Scientist: The target is a DUF11 domain-containing protein from Moraxella, with this sequence: MTVSPPQTPQQGSSAGIWSVVNAFIVQNINGQETLTPINADTTVKSGDTLEYQGLFTNNSPERVRSMEVTLSIADGLVLVGGIHPKFPHATIDGSRFTRSPIRANIGGQVQELPLSDYKALRWTLEDIGIGGTSVVKYRARLK

The starting minibinder is: VIDLRRLLPAASGGRRALVQIVIVPPERPGERGKQVHLSALIYDEKTKSYKLYNRNIDVDGDIDADEIRRELRSLASQ

The two are predicted to dock like this:
């Protein structure tokens, strides 16, 4: 996995939790799945599959016991998978979060809603040690 | 409860943008401060492609949609 350097200035960074979002193009090159970092020189096109990674670093003097993070899925992207950690809470309406996979009664049968209905993912990150980094990820297709 | 659709503003200064909002709550329950990380793929007409931009915002209290819109417009004007 290739990690891009931070693109945000560190101005206004505070002690505590530092967050960075990295994005990658998921490609199949010579039968191998490759993650290509998205930076100023990268072209992203309709139909590309992207992987978003949220990195949360505990830059405080204390262990973080539990922390909830929410990542929206942009309009124009369609969630396709690659969700880690598994089974986050998710929302289809932007307000109510329920544990994924989200189910609904459709035509008298309970079925999983397609990932394309999801608008945001929410994880509870636990036990982030001093200087530790926790990672969340998902993959989405650019329409 | 935060309605993410109310926080996701329209186009950033006329440029097409794909905006992800990350909300990191305060360390202790009941505290007001939080971090909002904006991650935007902003369309560049010159290259006909999207470029990735990031910004962290420290917010005291409720997240103000107008503040988010201003920050996105600032990113899009780079």

All structures and binding outcomes here are predictions, with no affinity measurements behind them.

Scientist: What do P25K and L52F do to the binder?

Colleague: Predicted binding is much stronger, so this mutant becomes the running best. Binder P25 only rests against target E68, whereas K25 forms a salt bridge and a backbone hydrogen bond with it. Unlike proline, lysine has a backbone NH to offer. On the binder's third strand, F52 settles against target V21 and A23, which leucine only grazes. Either edit could be responsible.

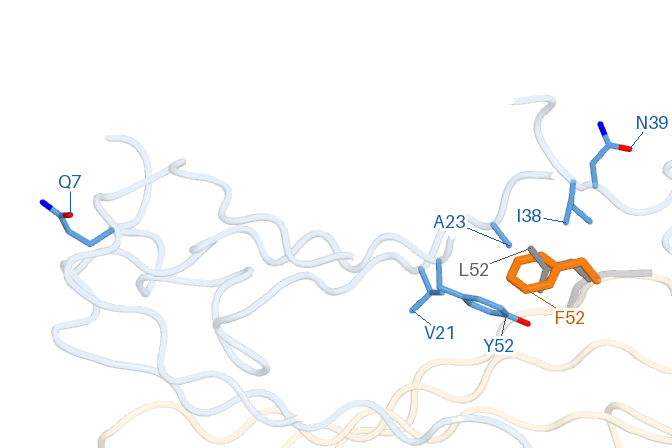
Binder L52F near target V21, A23 and I38, with the old side chain gray, the new one orange and target residues blue. Throughout, dashed lines are the polar contacts of just the one model drawn; some don't hold up in repeat predictions, and the text doesn't count them.

Scientist: How about I21T with P26L?

Colleague: The modelled interaction gets weaker, and neither edit stays. Both sit in the binder's first strand. T21 keeps isoleucine's backbone bonds to target S72, while L26 extends proline's contact with target I17 to A15, V64 and M67. Losing proline's rigidity or isoleucine's hydrophobic bulk may outweigh those additions.

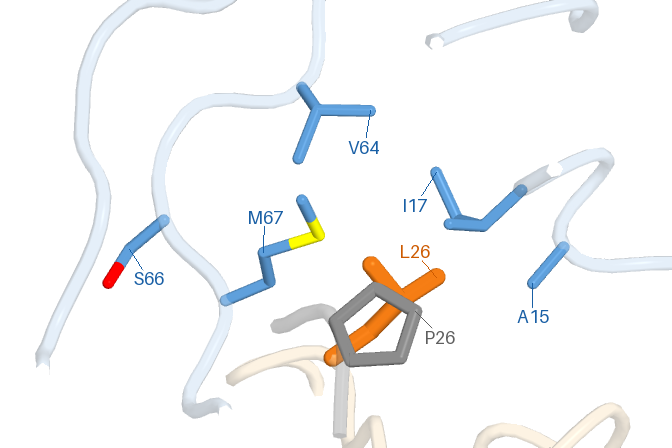
Binder P26L with target A15, I17, V64 and M67.

Scientist: And G33R with K48G?

Colleague: Predicted affinity increases, making this the running best. In the binder's second strand, G33 has no lasting contact, but arginine is long enough to lie against target A15. Position 48 makes no steady contact as lysine or glycine. The added reach may help, though the edits aren't separated.

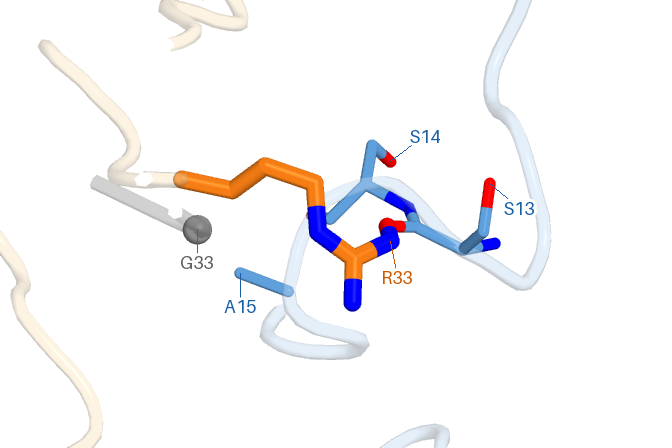
Binder G33R beside target S13, S14 and A15.

Scientist: What happens with R33A and Y50Q?

Colleague: This mutant falls far behind in the prediction and is dropped. A33 loses target A15. In the binder's third strand, Y50 lies against target V44 and L142, while glutamine instead hydrogen-bonds to N39, T42 and V44. Polar bonds may be a poor trade for that hydrophobic cover. Binder L4 also loses its backbone bond to target G94.

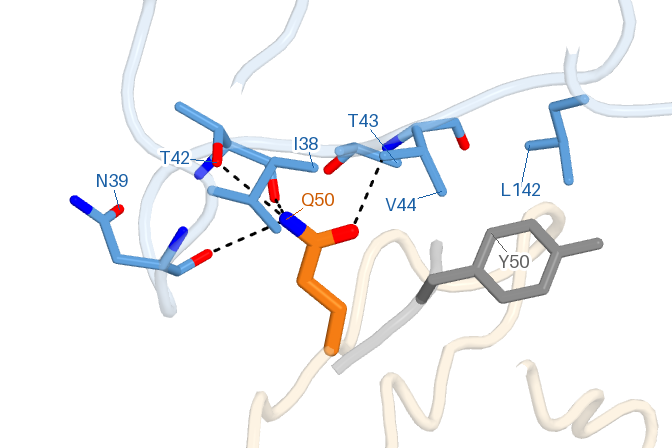
Binder Y50Q among target N39, T42, V44 and L142.

Scientist: Suppose the edits are Q20N and Y50A?

Colleague: Predicted binding is weaker, so the running best stands. In the binder's first strand, Q20 touches target Y52 and hydrogen-bonds to Y138. The shorter asparagine keeps that bond and adds one to target S72, but leaves Y52. A50 retains target V44 and gains a backbone bond to T42, yet loses L142, probably for lack of reach.

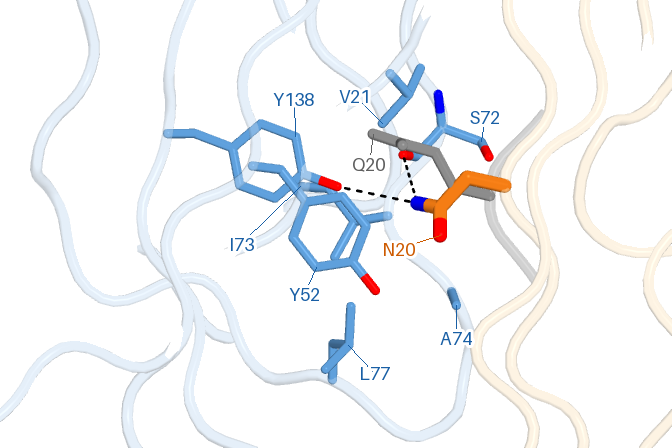
Binder Q20N near target Y52, S72 and Y138.

Scientist: What about Q20F and E27P?

Colleague: Predicted affinity decreases sharply, and both are discarded. F20 nestles against target Y52, A74 and L77 but cannot hydrogen-bond to Y138. In the binder loop after the first strand, P27 trades glutamate's bonds to target S66 for contact with A15 and V64. That removes a like charge near target E68, but the lost bonds may matter more.

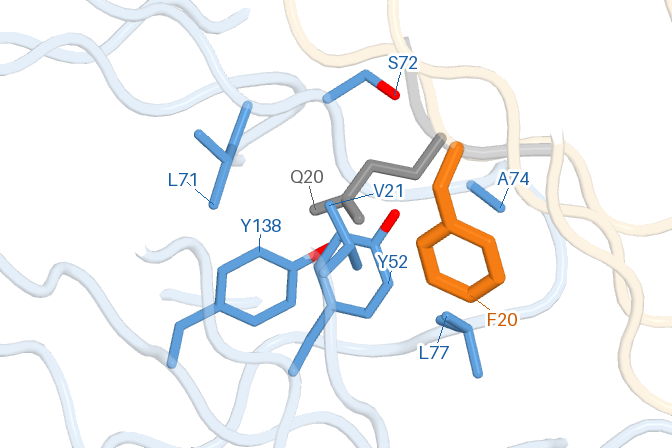
Binder Q20F with target Y52, A74, L77 and Y138.

Scientist: How do L4I and F52Y fare?

Colleague: They come out behind in the prediction and aren't kept. In the binder's N-terminal loop, I4 preserves the backbone bond to target G94 but loses leucine's contact with F97. Binder Y52 hydrogen-bonds to the backbone of target V21 and touches N39, leaving phenylalanine's partners A23 and I38. Both edits give up hydrophobic contact, a plausible cost.

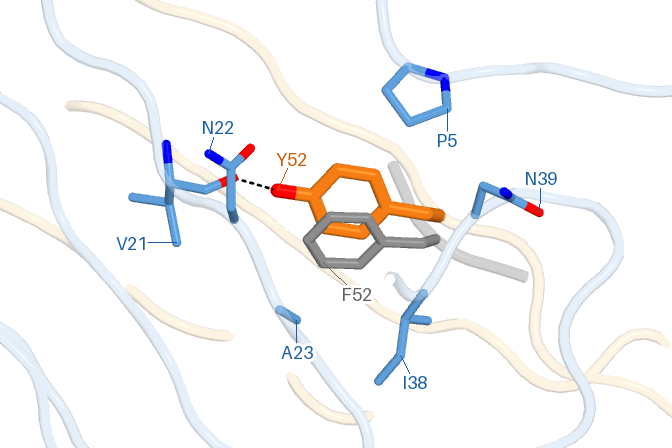
Binder F52Y near target V21, A23, I38 and N39.

Scientist: What comes of R28T with Q35N?

Colleague: The modelled interaction gets weaker, so nothing changes. Binder loop residue R28 hydrogen-bonds to the backbone of target A15, whereas threonine only brushes S66. In the second strand, N35 keeps glutamine's bond to target S19 but loses the one to I17. The shorter side chains apparently cannot span the same gaps.

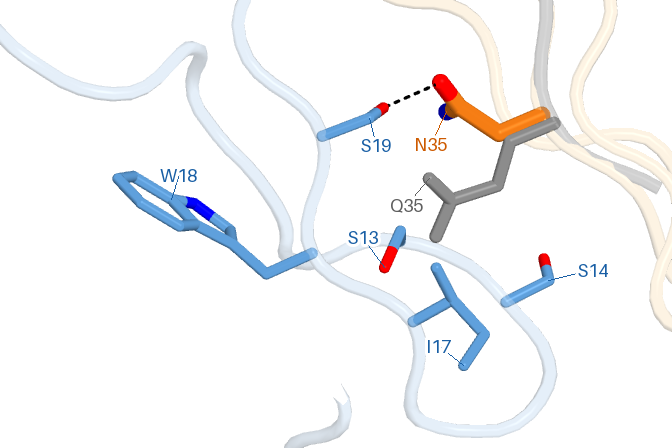
Binder Q35N beside target I17, W18 and S19.

Scientist: And if Q20N comes with Y50K?

Colleague: Predicted binding is much weaker, and the mutant is set aside. N20 again bonds to target S72 and Y138, here also touching Y52. K50 abandons target V44 and L142 and scarcely reaches A40. Only position 50 differs from the Q20N and Y50A mutant, so lysine seems costlier than alanine, perhaps because charge suits that hydrophobic patch poorly.

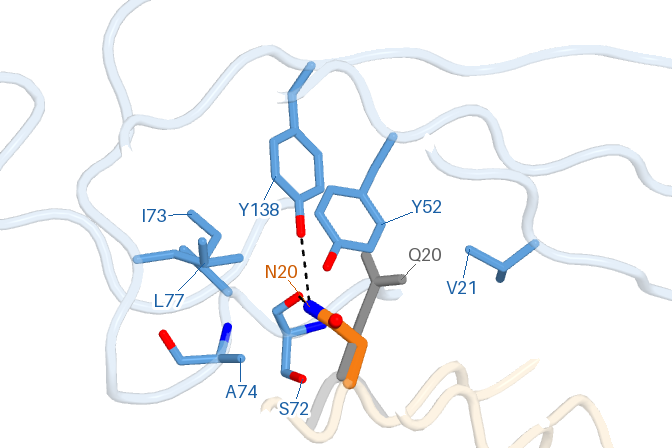
Binder Q20N among target Y52, S72 and Y138.

Scientist: What do V19Y and Q20T give?

Colleague: Predicted affinity is essentially unchanged, and the running best stays. Binder position 19 only skims target S72 and A74 as either valine or tyrosine. T20 loses the bond to target Y138 and most contact with Y52. So glutamine's contacts look dispensable, unless something compensates, such as the salt bridge that returns between binder K25 and target E68.

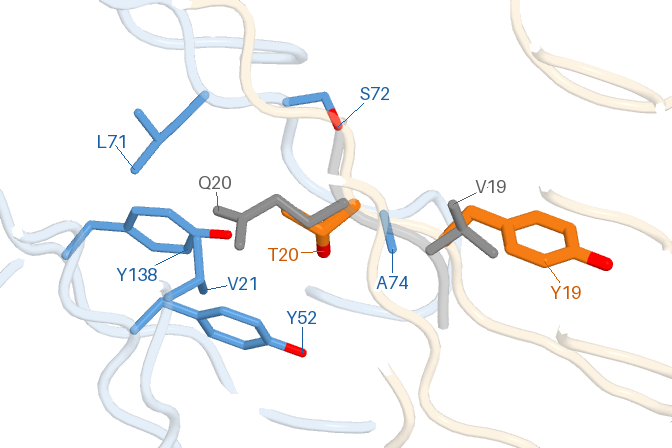
Binder Q20T and V19Y near target Y52, S72, A74 and Y138.

Scientist: How about L18F and Y50I?

Colleague: The pair is predicted to be very harmful and is rejected. In the binder's first strand, F18 keeps leucine's contacts with target G76, L77 and L142 and adds A74. I50 touches target I38, T42 and V44 but misses L142. Hydrophobicity alone may not replace tyrosine's shape, although the bulkier F18 could also contribute.

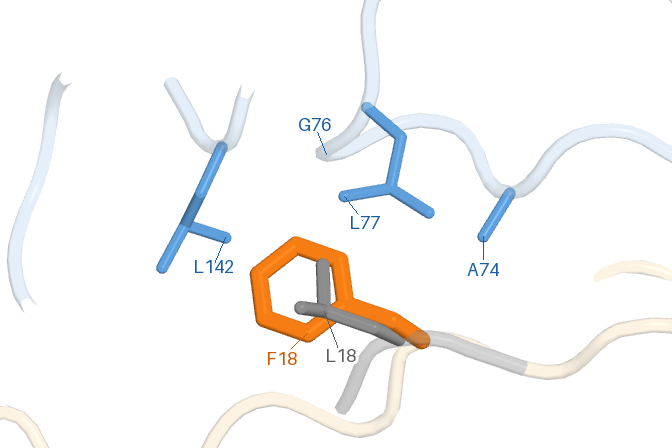
Binder L18F against target A74, G76, L77 and L142.

Scientist: What follows from S12H and I21S?

Colleague: Predicted binding is far weaker, and neither is retained. In the running best, binder loop residue S12 hydrogen-bonds to target D75, and I21 pairs with S72. The mutant can't be placed reliably on the target, so its contacts explain nothing. Serine favors strands less than isoleucine, which might loosen the pairing.

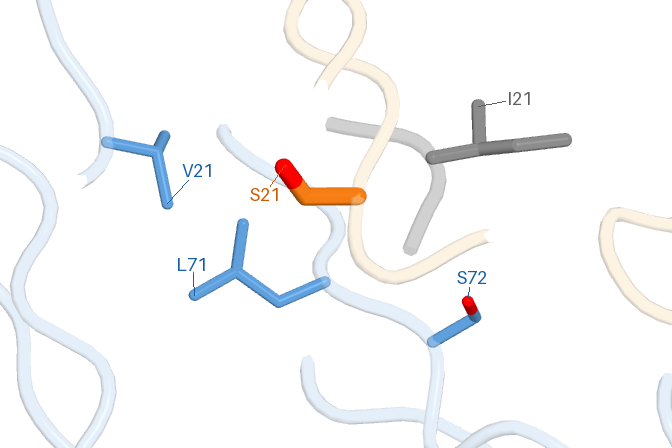
Binder I21S with target V21, L71 and S72.

Scientist: And R5E with Y50E?

Colleague: The modelled interaction gets much weaker, so both go. Binder R5 bonds through its backbone to target G94 and touches S95. Glutamate loses that hold, perhaps repelled by target D93, and binder L4 lets go of G94 too. E50 trades target V44 and L142 for I38 and T42, again giving up tyrosine's hydrophobic contacts.

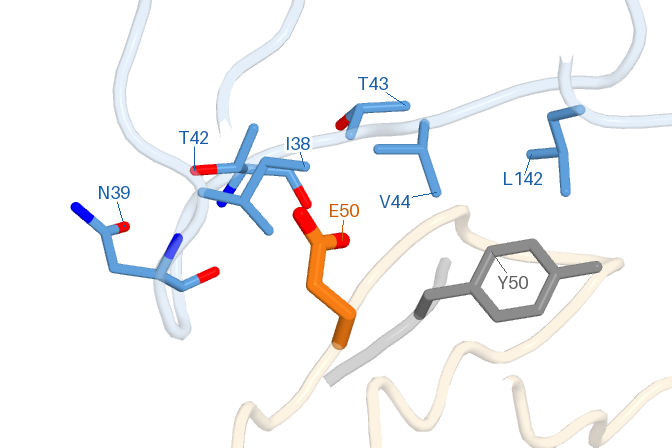
Binder Y50E near target I38, T42, V44 and L142.

Scientist: Where do Q20I and I21V land?

Colleague: Behind the running best in the prediction, so they aren't adopted. I20 touches target Y52, S72, I73 and A74 but loses the Y138 bond. V21 keeps the backbone bonds to target S72. Since the Q20T mutant tolerates losing Y138, these contacts don't clearly explain the decline.

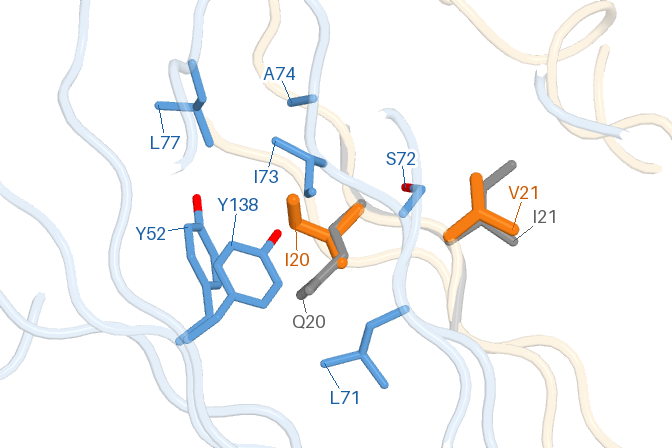
Binder Q20I and I21V with target Y52, S72, I73, A74 and Y138.

Scientist: What about R15V and E27D?

Colleague: Predicted affinity decreases steeply, and the mutant is dropped. Binder loop residue R15 lies along target K143 and hydrogen-bonds to its backbone, while valine makes no lasting contact. D27 preserves glutamate's bonds to target S66 and avoids the close approach to E68. That points toward losing arginine as the cost, without isolating it.

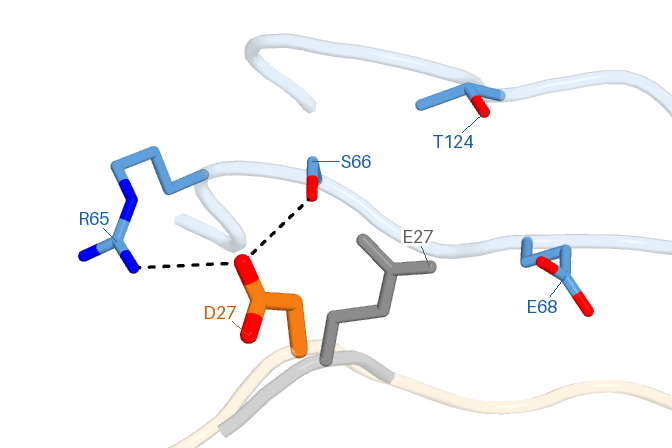
Binder E27D near target R65, S66 and E68.

Scientist: How does the binder take I2N and K25I?

Colleague: They are predicted to be harmless but bring no gain, so the running best stands. Near the binder's N-terminus, N2 loses isoleucine's backbone bond to target R122 and only grazes S95. I25 keeps the backbone bond to target E68, suggesting that strand pairing matters more here than lysine's charge.

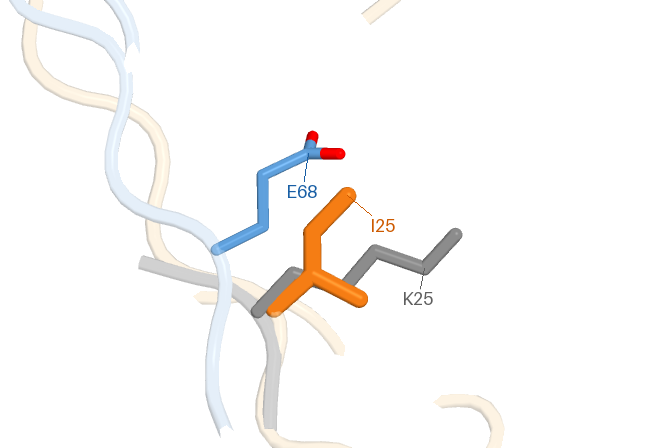
Binder K25I beside target E68.

Scientist: And V22I with Q35L?

Colleague: Predicted binding is stronger, and this becomes the running best. In the binder's first strand, I22 meets target F56 and L71 as valine does, and its extra carbon may fill that hydrophobic site better. L35 gives up glutamine's bonds to target I17 and S19, hardly touching either, while binder H37 regains a bond to S19. The credit can't be divided.

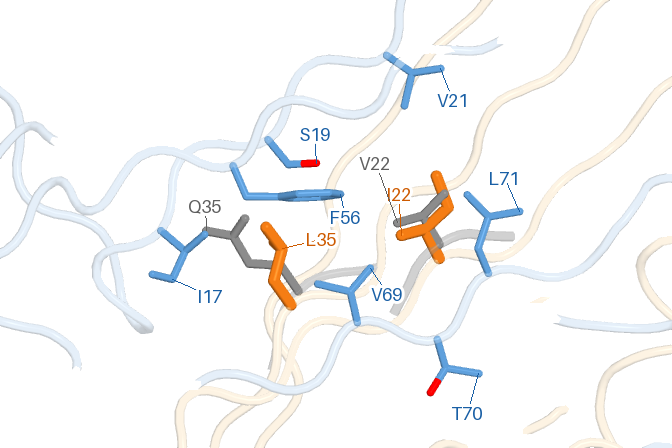
Binder V22I and Q35L with target I17, S19, F56 and L71.

Scientist: What do G14R and V19F do?

Colleague: The modelled interaction gets weaker, and neither carries forward. Binder G14 makes a backbone bond to target D75 that arginine loses, despite its complementary charge. The loop may need glycine's flexibility. F19, like valine, only skims target S72 and A74, and binder L4 slips off G94 and F97.

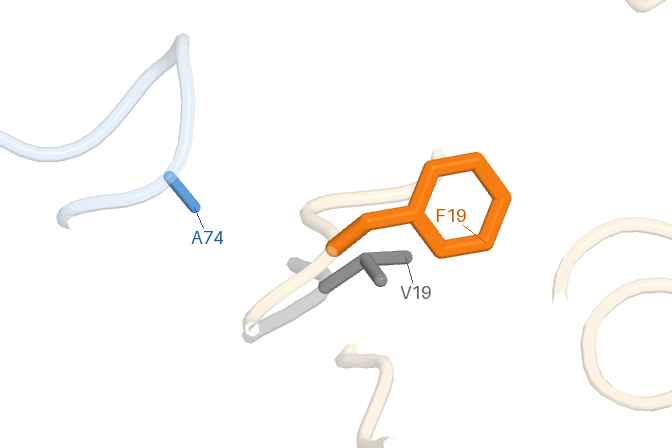
Binder V19F near target A74.

Scientist: How about L8V and N56K?

Colleague: They are predicted to be harmful, so the running best stays. In the binder's helix, L8 lightly touches target S72, G94 and K119, while valine just brushes D75. On the third strand, K56 bonds to the backbone of target S19, which asparagine hardly reaches. Binder I2 loses target R122 and L4 loses contact with T70 and G94, so a shifted N-terminal loop may outweigh the new bond.

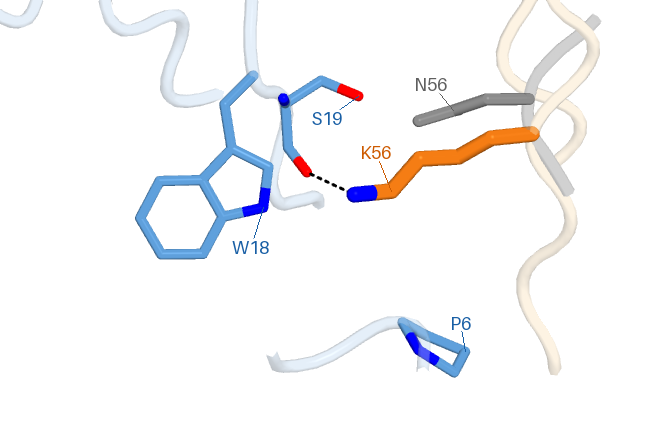
Binder N56K near target P6, W18 and S19.

Scientist: Which design is best overall, then?

Colleague: The one carrying V22I, P25K, G33R, Q35L, K48G and L52F. Its interface is modelled with confidence, and its predicted binding is much stronger than the starting design's. Its sequence is: VIDLRRLLPAASGGRRALVQIIIVKPERPGERRKLVHLSALIYDEKTGSYKFYNRNIDVDGDIDADEIRRELRSLASQ

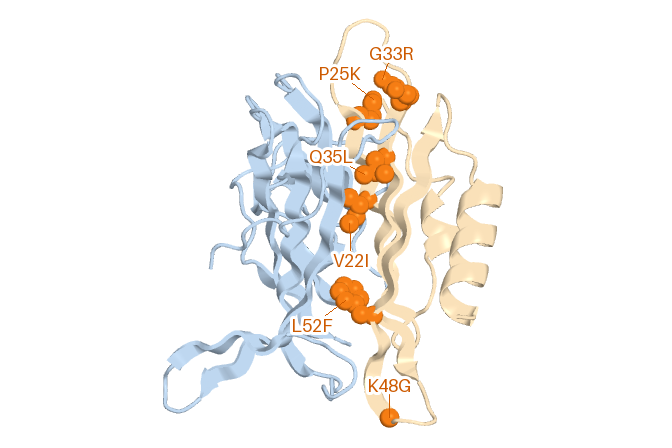
The final complex, with the target pale blue, the binder pale orange and side chains that differ from the start as orange spheres.

Scientist: What does this target want from a binder?

Colleague: The predictions favor a paired strand with hydrophobic support. Binder positions 21, 23, 25 and 27 make backbone bonds to target S72, T70, E68 and S66, so they favor residues that preserve that pairing, with isoleucine at 21 and no proline at 25 or 27. Binder L18, I22 and V24 supply aliphatic side chains against target L77, L71 and F56. Aromatic rings suit binder position 50, over target V44 and L142, and position 52, over V21 and A23.

Around the edges, the predictions favor binder L4 and R5 at target G94, glycine at 14 by D75, and long arginines at 15, 28 and 33 that reach the target backbone. Because the edits come in pairs, these individual preferences are inferences. They argue against replacing binder Y50, especially with a charged residue, against shrinking I21, and against trading hydrophobic contact for extra hydrogen bonds.